# Fitting a helical minibinder to MsrA

The site on the bacterial peptide methionine sulfoxide reductase MsrA poses a problem of mixed chemistry. Aromatic and aliphatic side chains lie among charged groups and exposed backbone, so a binder must cover greasy surface while giving partners to the polar atoms it buries.

The target sequence: MNKEDDVESYEFATPEAIEEALKTGKLSQTVFGTGCFWGPDSNFGGTPGVVQTRVGYAGASTLDPSYRNIKGHAEVVRVIYDKDQISYRELLGGFESWFVHVRKQGQYRQILFVFDQEQKQVTEELIQAIGKDKSPEVIEAGQQNGYFWPAEDYHQKHRLRRNKQLVSLAEVDFGPRWDEHLYFTKLNSTDRKGFSLSNWLKKLSPQMQKAYRIG

The starting design, a three-helix minibinder of 90 residues: MEGAEDAIDELIFIIEYEDERGEEPGVDDFQEGVDYLEDAIENFREDLEEFKEENEGDEEAEEDIRDFEDFLRDATRNLREFQRLLRRLQ

Here is the predicted structure of the unmutated complex.
């Protein structure tokens, strides 16, 4: 019997099961920021060995951040994964290219949280390889600035939420909290091909068009 | 490419969120989003140049390169429009 089947078969379908698995070390977690958190949420959500993703805010000591008042935090994704299916090194390798162009300031900065000694060791190897000046901010979980604040529900699974048919199916299958149960949905958002900024601006309300001085 | 797409989507989301709620434009958040988009586009441009060097003569890669270059032009045009909008708020 394959352990991948156990992950995909509802073993970790509830918050309580995940909490227990984290407590016992059956699952591991990491938190990282690479810029806007929508893409990584979707990409890691579909990665074999990843059990759950959540987007949120982290990296500052301030309390109660929100999208409209981020209070110095970065946009981050919390990834819960099964070490038996994907190692931290393999998971980190999925975003190594992001460290070529590290942003050091603001809500879109690159930031990497370490939760255990393995993650700390792998991260130290990365820093030695790319140089400290080009490395992301690294935070040890448990420090004052190491708390993860979940983002608003409308940010969770943003790319999935843009597909109304899949959302409708998910709501039928999982009820009003459907996004807490979606471990299997791949990226399904429509790209921006054919997008016209000038046409889009004309669809804004008259008040917003006036604020931007659009004819 | 994915970074620049998300940056554009973030700016669109910010404006639509404010518009739907009848709120005034948040200049600081918009400025930071525009700066992020600018960085993402420059990063994509550098990555595209590396990709082109690594894949000279590959017919399949040439189609991808054309698509990437089209995206880069469109994203750059959008950046300039967002920068213009930002100046109008200031």
């Amino acid at each position: 019997m394959n352990k991948e089947d156990d992950v995909e078969s509802y073993e970790f379908a509830t918050p309580e099961a995940i909490e227990e698995a984290l407590k016992t070390g059956k699952l591991s977690q990491t938190v990282f920021g690479t810029g806007c958190f929508w893409g990584p949420d979707s990409n890691f959500g579909g990665t074999p060995g990843v059990v759950q993703t959540r987007v949120g805010y982290a990296g500052a000591s301030t309390l109660d951040p929100s999208y409209r008042n981020i209070k110095g935090h970065a946009e981050v994704v919390r990834v819960i994964y099964d070490k038996d299916q994907i190692s931290y090194r393999e998971l980190l390798g999925g975003f190594e290219s992001w460290f070529v162009h590290v942003r050091k300031q603001g809500q879109y900065r690159q930031i990497l949280f370490v939760f255990d000694q393995e993650q700390k060791q792998v991260t130290e190897e990365l820093i030695q390889a790319i140089g400290k000046d080009k490395s992301p901010e690294v935070i040890e979980a448990g420090q004052q600035n190491g708390y993860f604040w979940p983002a608003e529900d409308y940010h969770q699974k943003h790319r999935l939420r843009r597909n109304k048919q899949l959302v409708s199916l998910a709501e039928v299958d999982f009820g009003p909290r459907w996004d807490e149960h979606l471990y299997f949905t791949k990226l399904n958002s429509t790209d921006r091909k054919g997008f016209s900024l000038s046409n889009w601006l004309k669809k804004l309300s008259p008040q917003m068009q006036k604020a931007y001085r659009i004819g | 490419m994915e970074g620049a797409e998300d940056a554009i989507d973030e700016l669109i989301f910010i404006i639509e969120y404010e518009d739907e709620r009848g709120e005034e434009p948040g200049v600081d958040d918009f400025q930071e989003g525009v700066d992020y988009l600018e960085d993402a586009i420059e990063n994509f441009r550098e990555d595209l140049e590396e990709f082109k060097e690594e894949n000279e003569g590959d017919e399949e890669a040439e189609e991808d390169i054309r698509d990437f270059e089209d995206f880069l032009r469109d994203a750059t045009r959008n950046l300039r429009e967002f920068q213009r909008l930002l100046r109008r708020l200031q």

Every structure and outcome here comes from prediction, and none from experiment. Each step makes one or more swaps in the incumbent, the best design so far, and is judged against it.

## Step 1: G3E

The binder's Gly3, early in helix 1, has no lasting contact with the target. What G3E produces is tighter predicted binding, and the variant becomes the incumbent.

Glu3 forms a salt bridge with the target's Arg103, and the binder's Glu5 settles against target Ser189. The new charge pair may explain the gain, as may glutamate's greater helix propensity.

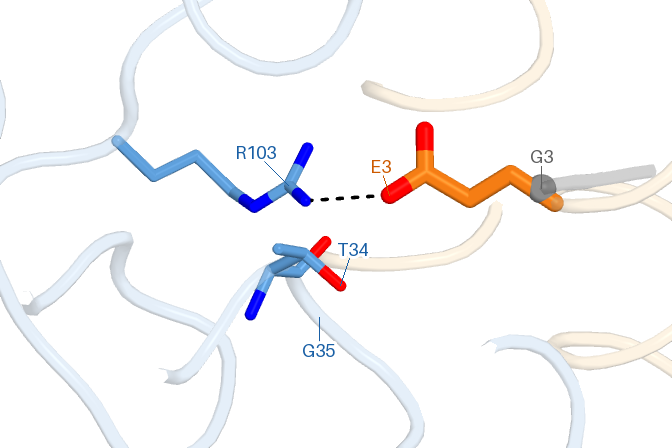
G3E near the target's Thr34, Gly35 and Arg103, with the old side chain gray, the new one orange and target residues blue. Only one of the repeated predictions is pictured each time, with dashes for its possible hydrogen bonds; the text counts only contacts that most of the models share.

## Step 2: E2R and N43H

The binder's Glu2 in helix 1 makes a salt bridge with the target's Arg159, while its Asn43 in helix 2 hydrogen-bonds to target His101. It would seem that E2R with N43H leaves predicted affinity lower.

Arg2 lies against the target's Trp98 instead, and His43 touches His101 without the hydrogen bond. Either lost polar interaction could be responsible.

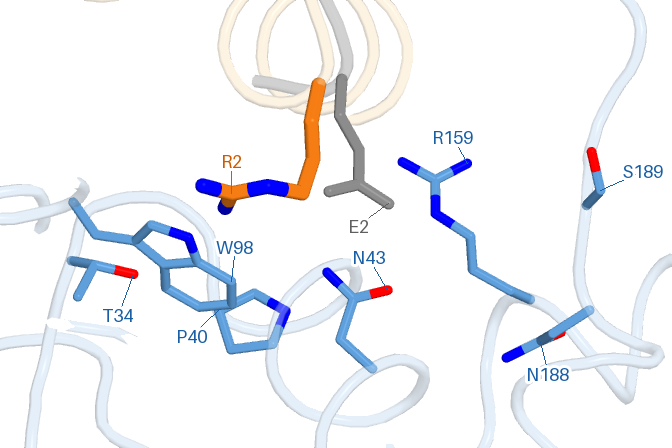
E2R with nearby target residues, including Trp98 and Arg159.

## Step 3: F82I

In helix 3, the binder's Phe82 rests on the target's Leu197. The F82I change hurts predicted binding badly.

Ile82 keeps no steady hold on the target, and the binder shifts, losing helix 1 contacts with target Gly39, Arg159 and Ser189. A shorter, branched side chain probably cannot fill the space that the ring occupies.

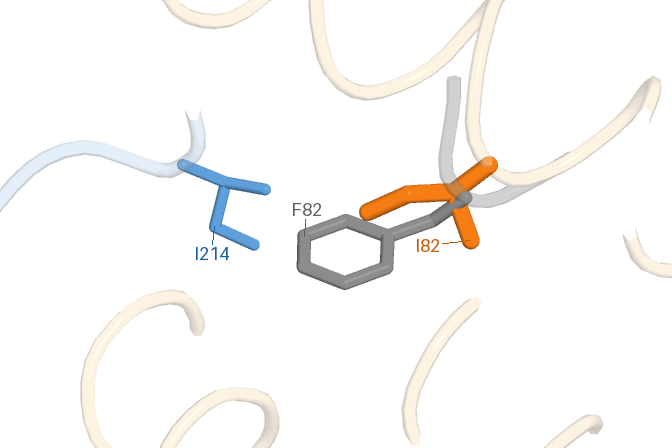
F82I beside the target's Ile214, with the old binder superposed on the new pose.

## Step 4: Y36E

The binder's Tyr36 in helix 2 lies against the target's Gly35, Cys36, Arg103 and Tyr108, and hydrogen-bonds to the Cys36 backbone. What Y36E produces is far weaker predicted binding.

The variant cannot be placed on the target with confidence, so its contacts are unknown. Glutamate presumably cannot replace a ring that both covers surface and carries a hydroxyl to the backbone.

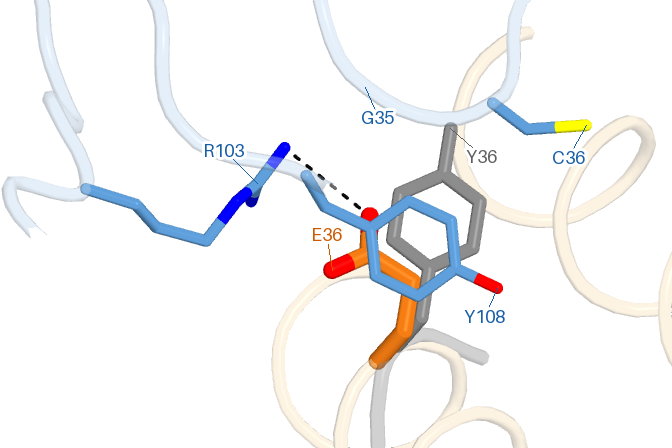
Y36E with the target's Gly35, Cys36, Arg103 and Tyr108.

## Step 5: E32Y

Also in helix 2, the binder's Glu32 touches the target's Gly106, Gln107 and Tyr108, with a hydrogen bond to the Gln107 backbone. It would seem that E32Y leaves modelled affinity lower.

Tyr32 keeps that bond but loses Gly106, and binder Glu2 and Tyr17 no longer nestle against target Arg159 and Arg68, respectively. The bulky ring may suit this loop less well than a flexible chain.

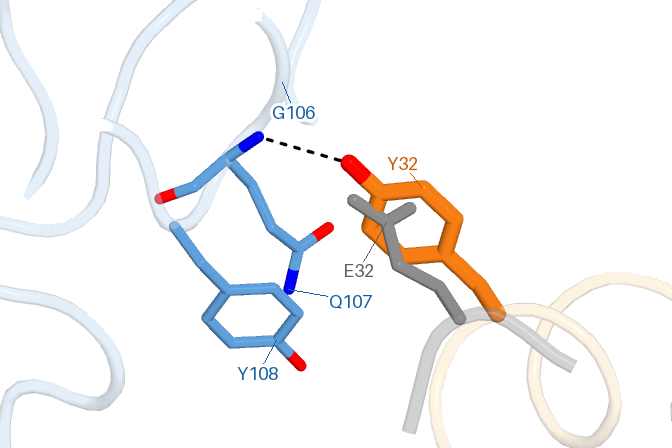
E32Y at the target's Gly106, Gln107 and Tyr108.

## Step 6: D47A

Farther along helix 2, the binder's Asp47 hydrogen-bonds to the target's His101. The D47A change greatly hurts predicted binding.

Ala47 makes no lasting contact. The binder's Glu46 takes up a bond to His101, apparently without compensating, and its Phe30 loses target Tyr212. The exact placement of the carboxylate seems to matter.

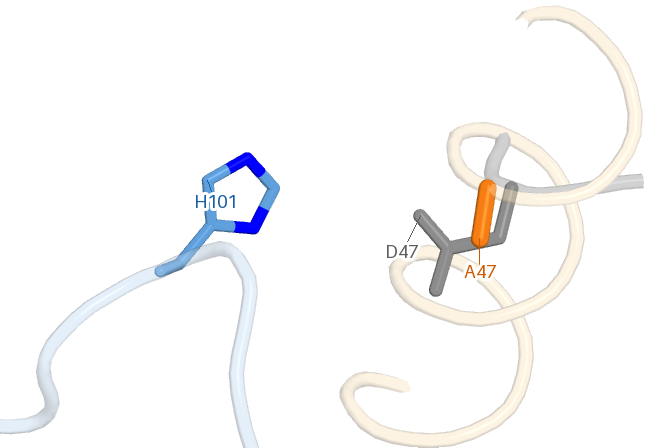
D47A beside the target's His101.

## Step 7: D9N and L85A

The binder's Asp9 in helix 1 touches the target's Trp38, hydrogen-bonds to Thr190 and pairs with Arg192. Binder Leu85 in helix 3 rests on target Leu201 and Tyr212. Together, D9N and L85A produce weaker predicted binding.

Asn9 only grazes Trp38, and Ala85 falls out of contact. A salt bridge and hydrophobic packing vanish together, so neither swap can be singled out.

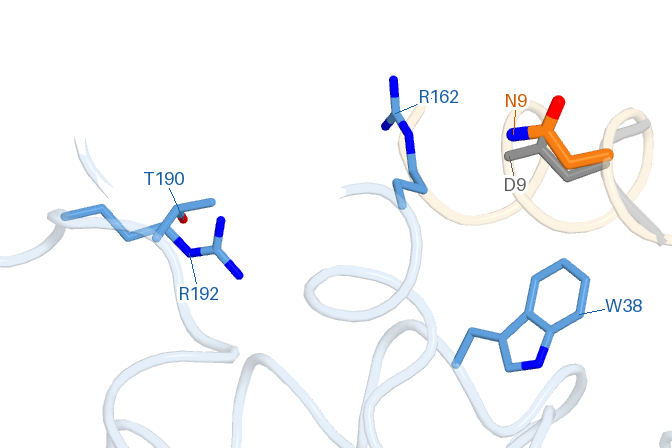
D9N among the target's Trp38, Arg162, Thr190 and Arg192.

## Step 8: I14Q

The binder's Ile14 in helix 1 sits against the target's Tyr67. It would seem that I14Q leaves computed affinity lower.

Gln14 keeps Tyr67 and adds a hydrogen bond to target Tyr154. However, binder Glu18 loses its bond to target Tyr212, and binder Arg88 its bond to the target's Arg213 backbone. A local gain may be outweighed by losses elsewhere.

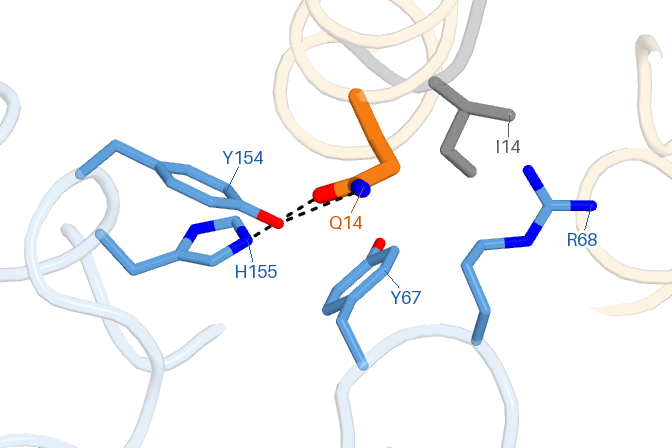
I14Q with the target's Tyr67, Arg68, Tyr154 and His155.

## Step 9: I14Y

The incumbent still has Ile14 against the target's Tyr67. The I14Y change hurts predicted binding.

Tyr14 leans on target Arg68 instead, and the binder's Asp29 loses its salt bridge to that arginine. With both glutamine and tyrosine faring worse, a compact nonpolar side chain appears to fit better here.

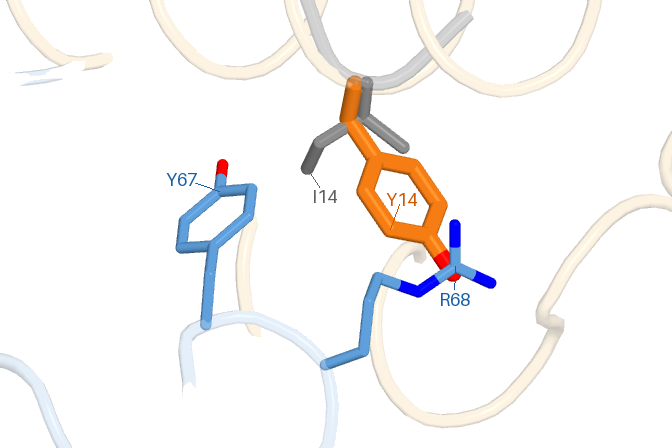
I14Y beside the target's Tyr67 and Arg68.

## Step 10: E81T

The binder's Glu81 in helix 3 lies on the target's Leu197. What E81T produces is tighter predicted binding, and the swap is carried forward.

Thr81 touches the same leucine, while binder Ile12 gains contact with target Arg192. The contacts explain little, though a small neutral residue may be easier than a carboxylate to hold against a greasy surface.

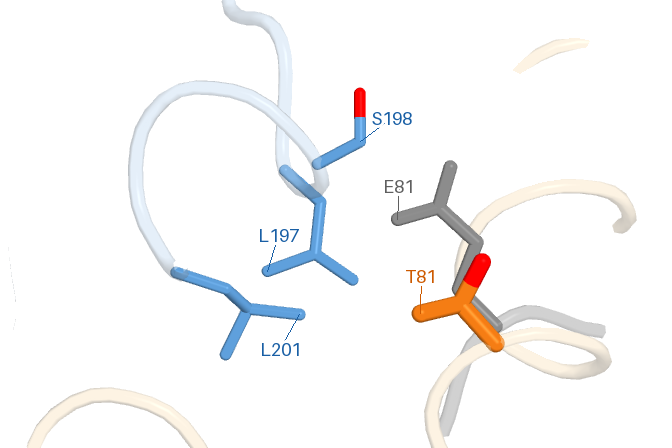
E81T near the target's Leu197, Ser198 and Leu201.

## Step 11: D6Y and Y36R

The binder's Asp6 in helix 1 touches the target's Cys36 and pairs with Arg159. Binder Tyr36 covers the target loop around Cys36 and bonds to its backbone. It would seem that D6Y with Y36R leaves predicted affinity much lower.

No reliable placement emerges. Losing Tyr36 could suffice, given step 4, but D6Y also removes a charge and adds bulk, and its share is unknown.

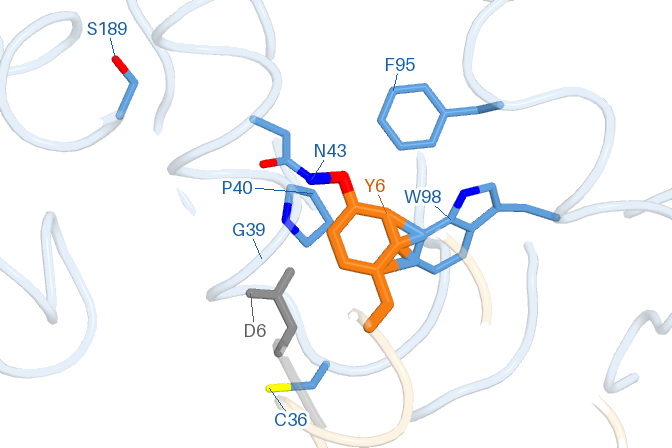
D6Y with surrounding target residues, including Cys36, Gly39 and Trp98.

## Step 12: E10R and D29L

The binder's Glu10 in helix 1 touches the target's Trp38 and hydrogen-bonds to Tyr67 and Tyr108, close to the like-charged Glu75. Binder Asp29 in helix 2 pairs with target Arg68. The combined E10R and D29L change helps predicted binding, and both swaps enter the incumbent.

Arg10 forms a salt bridge with Glu75 and keeps the Tyr108 bond. Leu29 settles on Tyr67 as binder Ile14 leaves it, and the backbone of binder Glu24 bonds to Arg68. Turning repulsion into attraction is a plausible cause, but the new packing may contribute too.

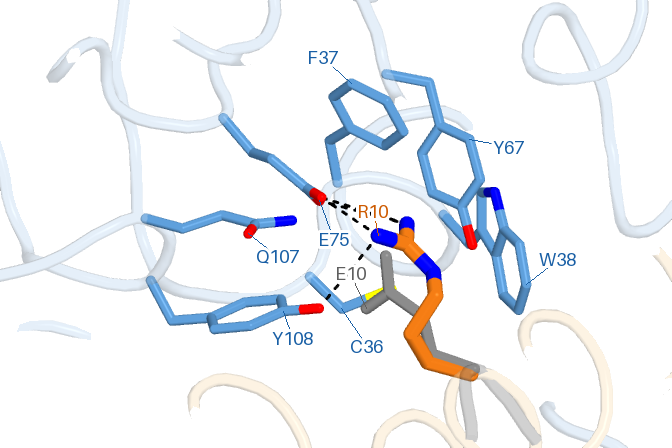
E10R with target residues including Trp38, Tyr67, Glu75 and Tyr108.

## Step 13: R10H

The binder's Arg10 now rests on the target's Trp38 and Tyr67 and bonds to Glu75 and Tyr108. What R10H produces is weaker predicted binding.

His10 hydrogen-bonds to both tyrosines and touches target Cys36, but makes no salt bridge with Glu75. Since Leu29 is unchanged, this suggests that arginine's reach and positive charge matter in their own right.

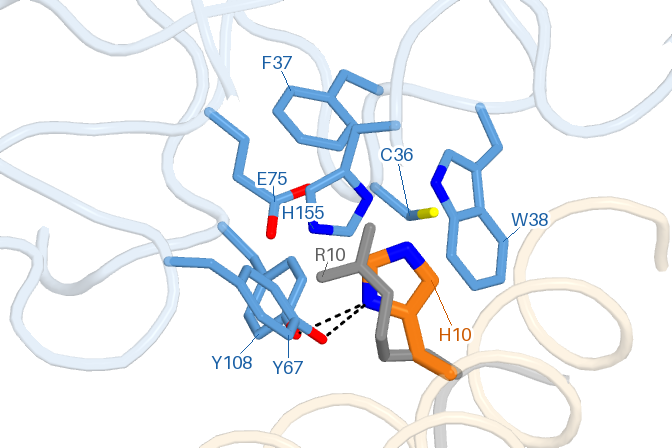
R10H with target residues including Cys36, Tyr67, Glu75 and Tyr108.

## Step 14: L85M

The binder's Leu85 lies against the target's Leu201 and Tyr212. It would seem that L85M leaves predicted affinity about where it was, so the incumbent stays.

Met85 touches the same residues, which suggests that this patch accepts either nonpolar chain of similar size.

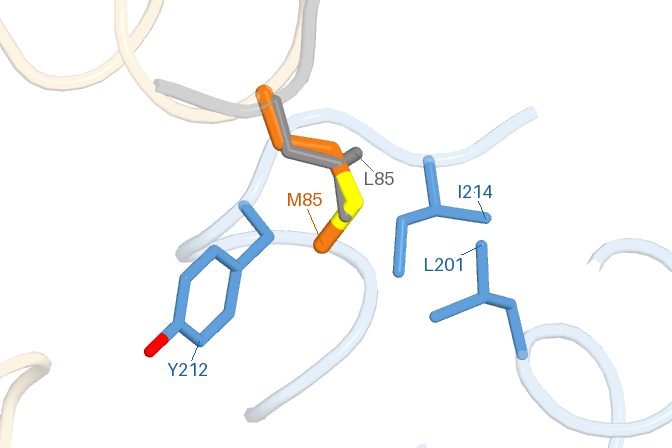
L85M with the target's Leu201, Tyr212 and Ile214.

## Step 15: Y36D and N43D

The binder's Tyr36 sits against the target's Gly35, Cys36 and Tyr108, while binder Asn43 touches target His101. The combined Y36D and N43D change severely hurts predicted binding.

The modelled complex is too uncertain to reveal contacts. Loss of the tyrosine is again the likely cause, although Asp43 is never tested alone.

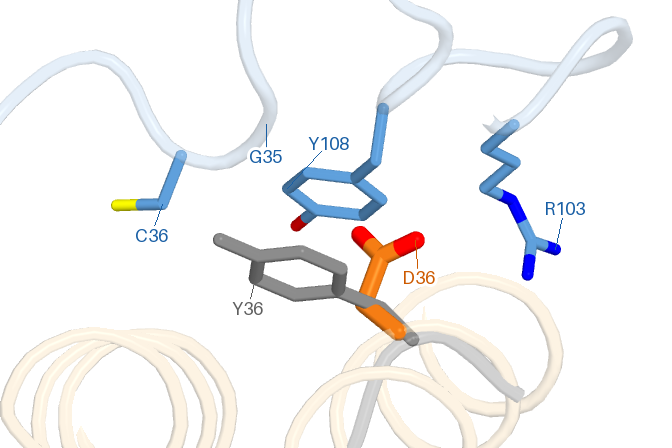
Y36D near the target's Gly35, Cys36, Arg103 and Tyr108, with the variant superposed on the earlier design's pose.

## The resulting design

The best design comes from step 12 and carries G3E, E10R, D29L and E81T. It is predicted to bind far better than the start, with a confidently modelled interface, although Glu3 no longer shows its salt bridge to target Arg103.

Its sequence: MEEAEDAIDRLIFIIEYEDERGEEPGVDLFQEGVDYLEDAIENFREDLEEFKEENEGDEEAEEDIRDFEDFLRDATRNLRTFQRLLRRLQ

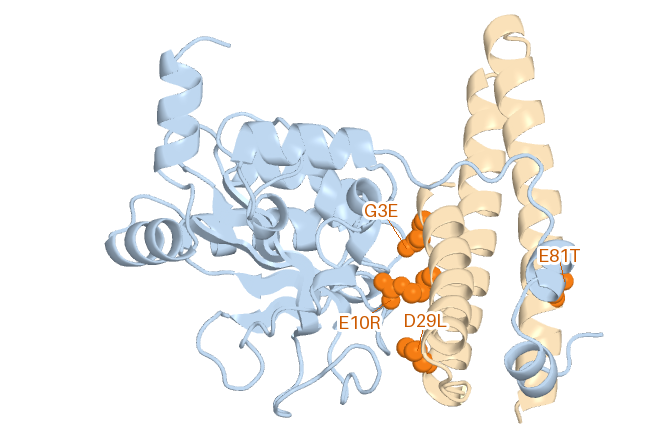
The final complex, with the target pale blue, the binder pale orange and the side chains that differ from the start as orange spheres.

## What MsrA asks of a binder

The predictions most strongly favor keeping three binder residues: Tyr36 against the target's Cys36 loop, Asp47 at target His101, and Phe82 on target Leu197. They also favor arginine at binder position 10, facing target Glu75, along with glutamate at 3 and 32, isoleucine at 14, threonine at 81, and leucine or methionine at 85.

Support for Leu29, Asn43 and the acids at binder positions 2, 6 and 9, which face target arginines, comes only from paired swaps. The binder's Ile12, Phe13 and Ile15 cover target aromatics, including Trp38 and Trp200, but remain untested.

The predictions argue against putting a charge in place of binder Tyr36, shrinking Phe82 or Asp47, or adding tyrosine at 14 or 32. They favor matching charge and shape over collecting extra hydrogen bonds.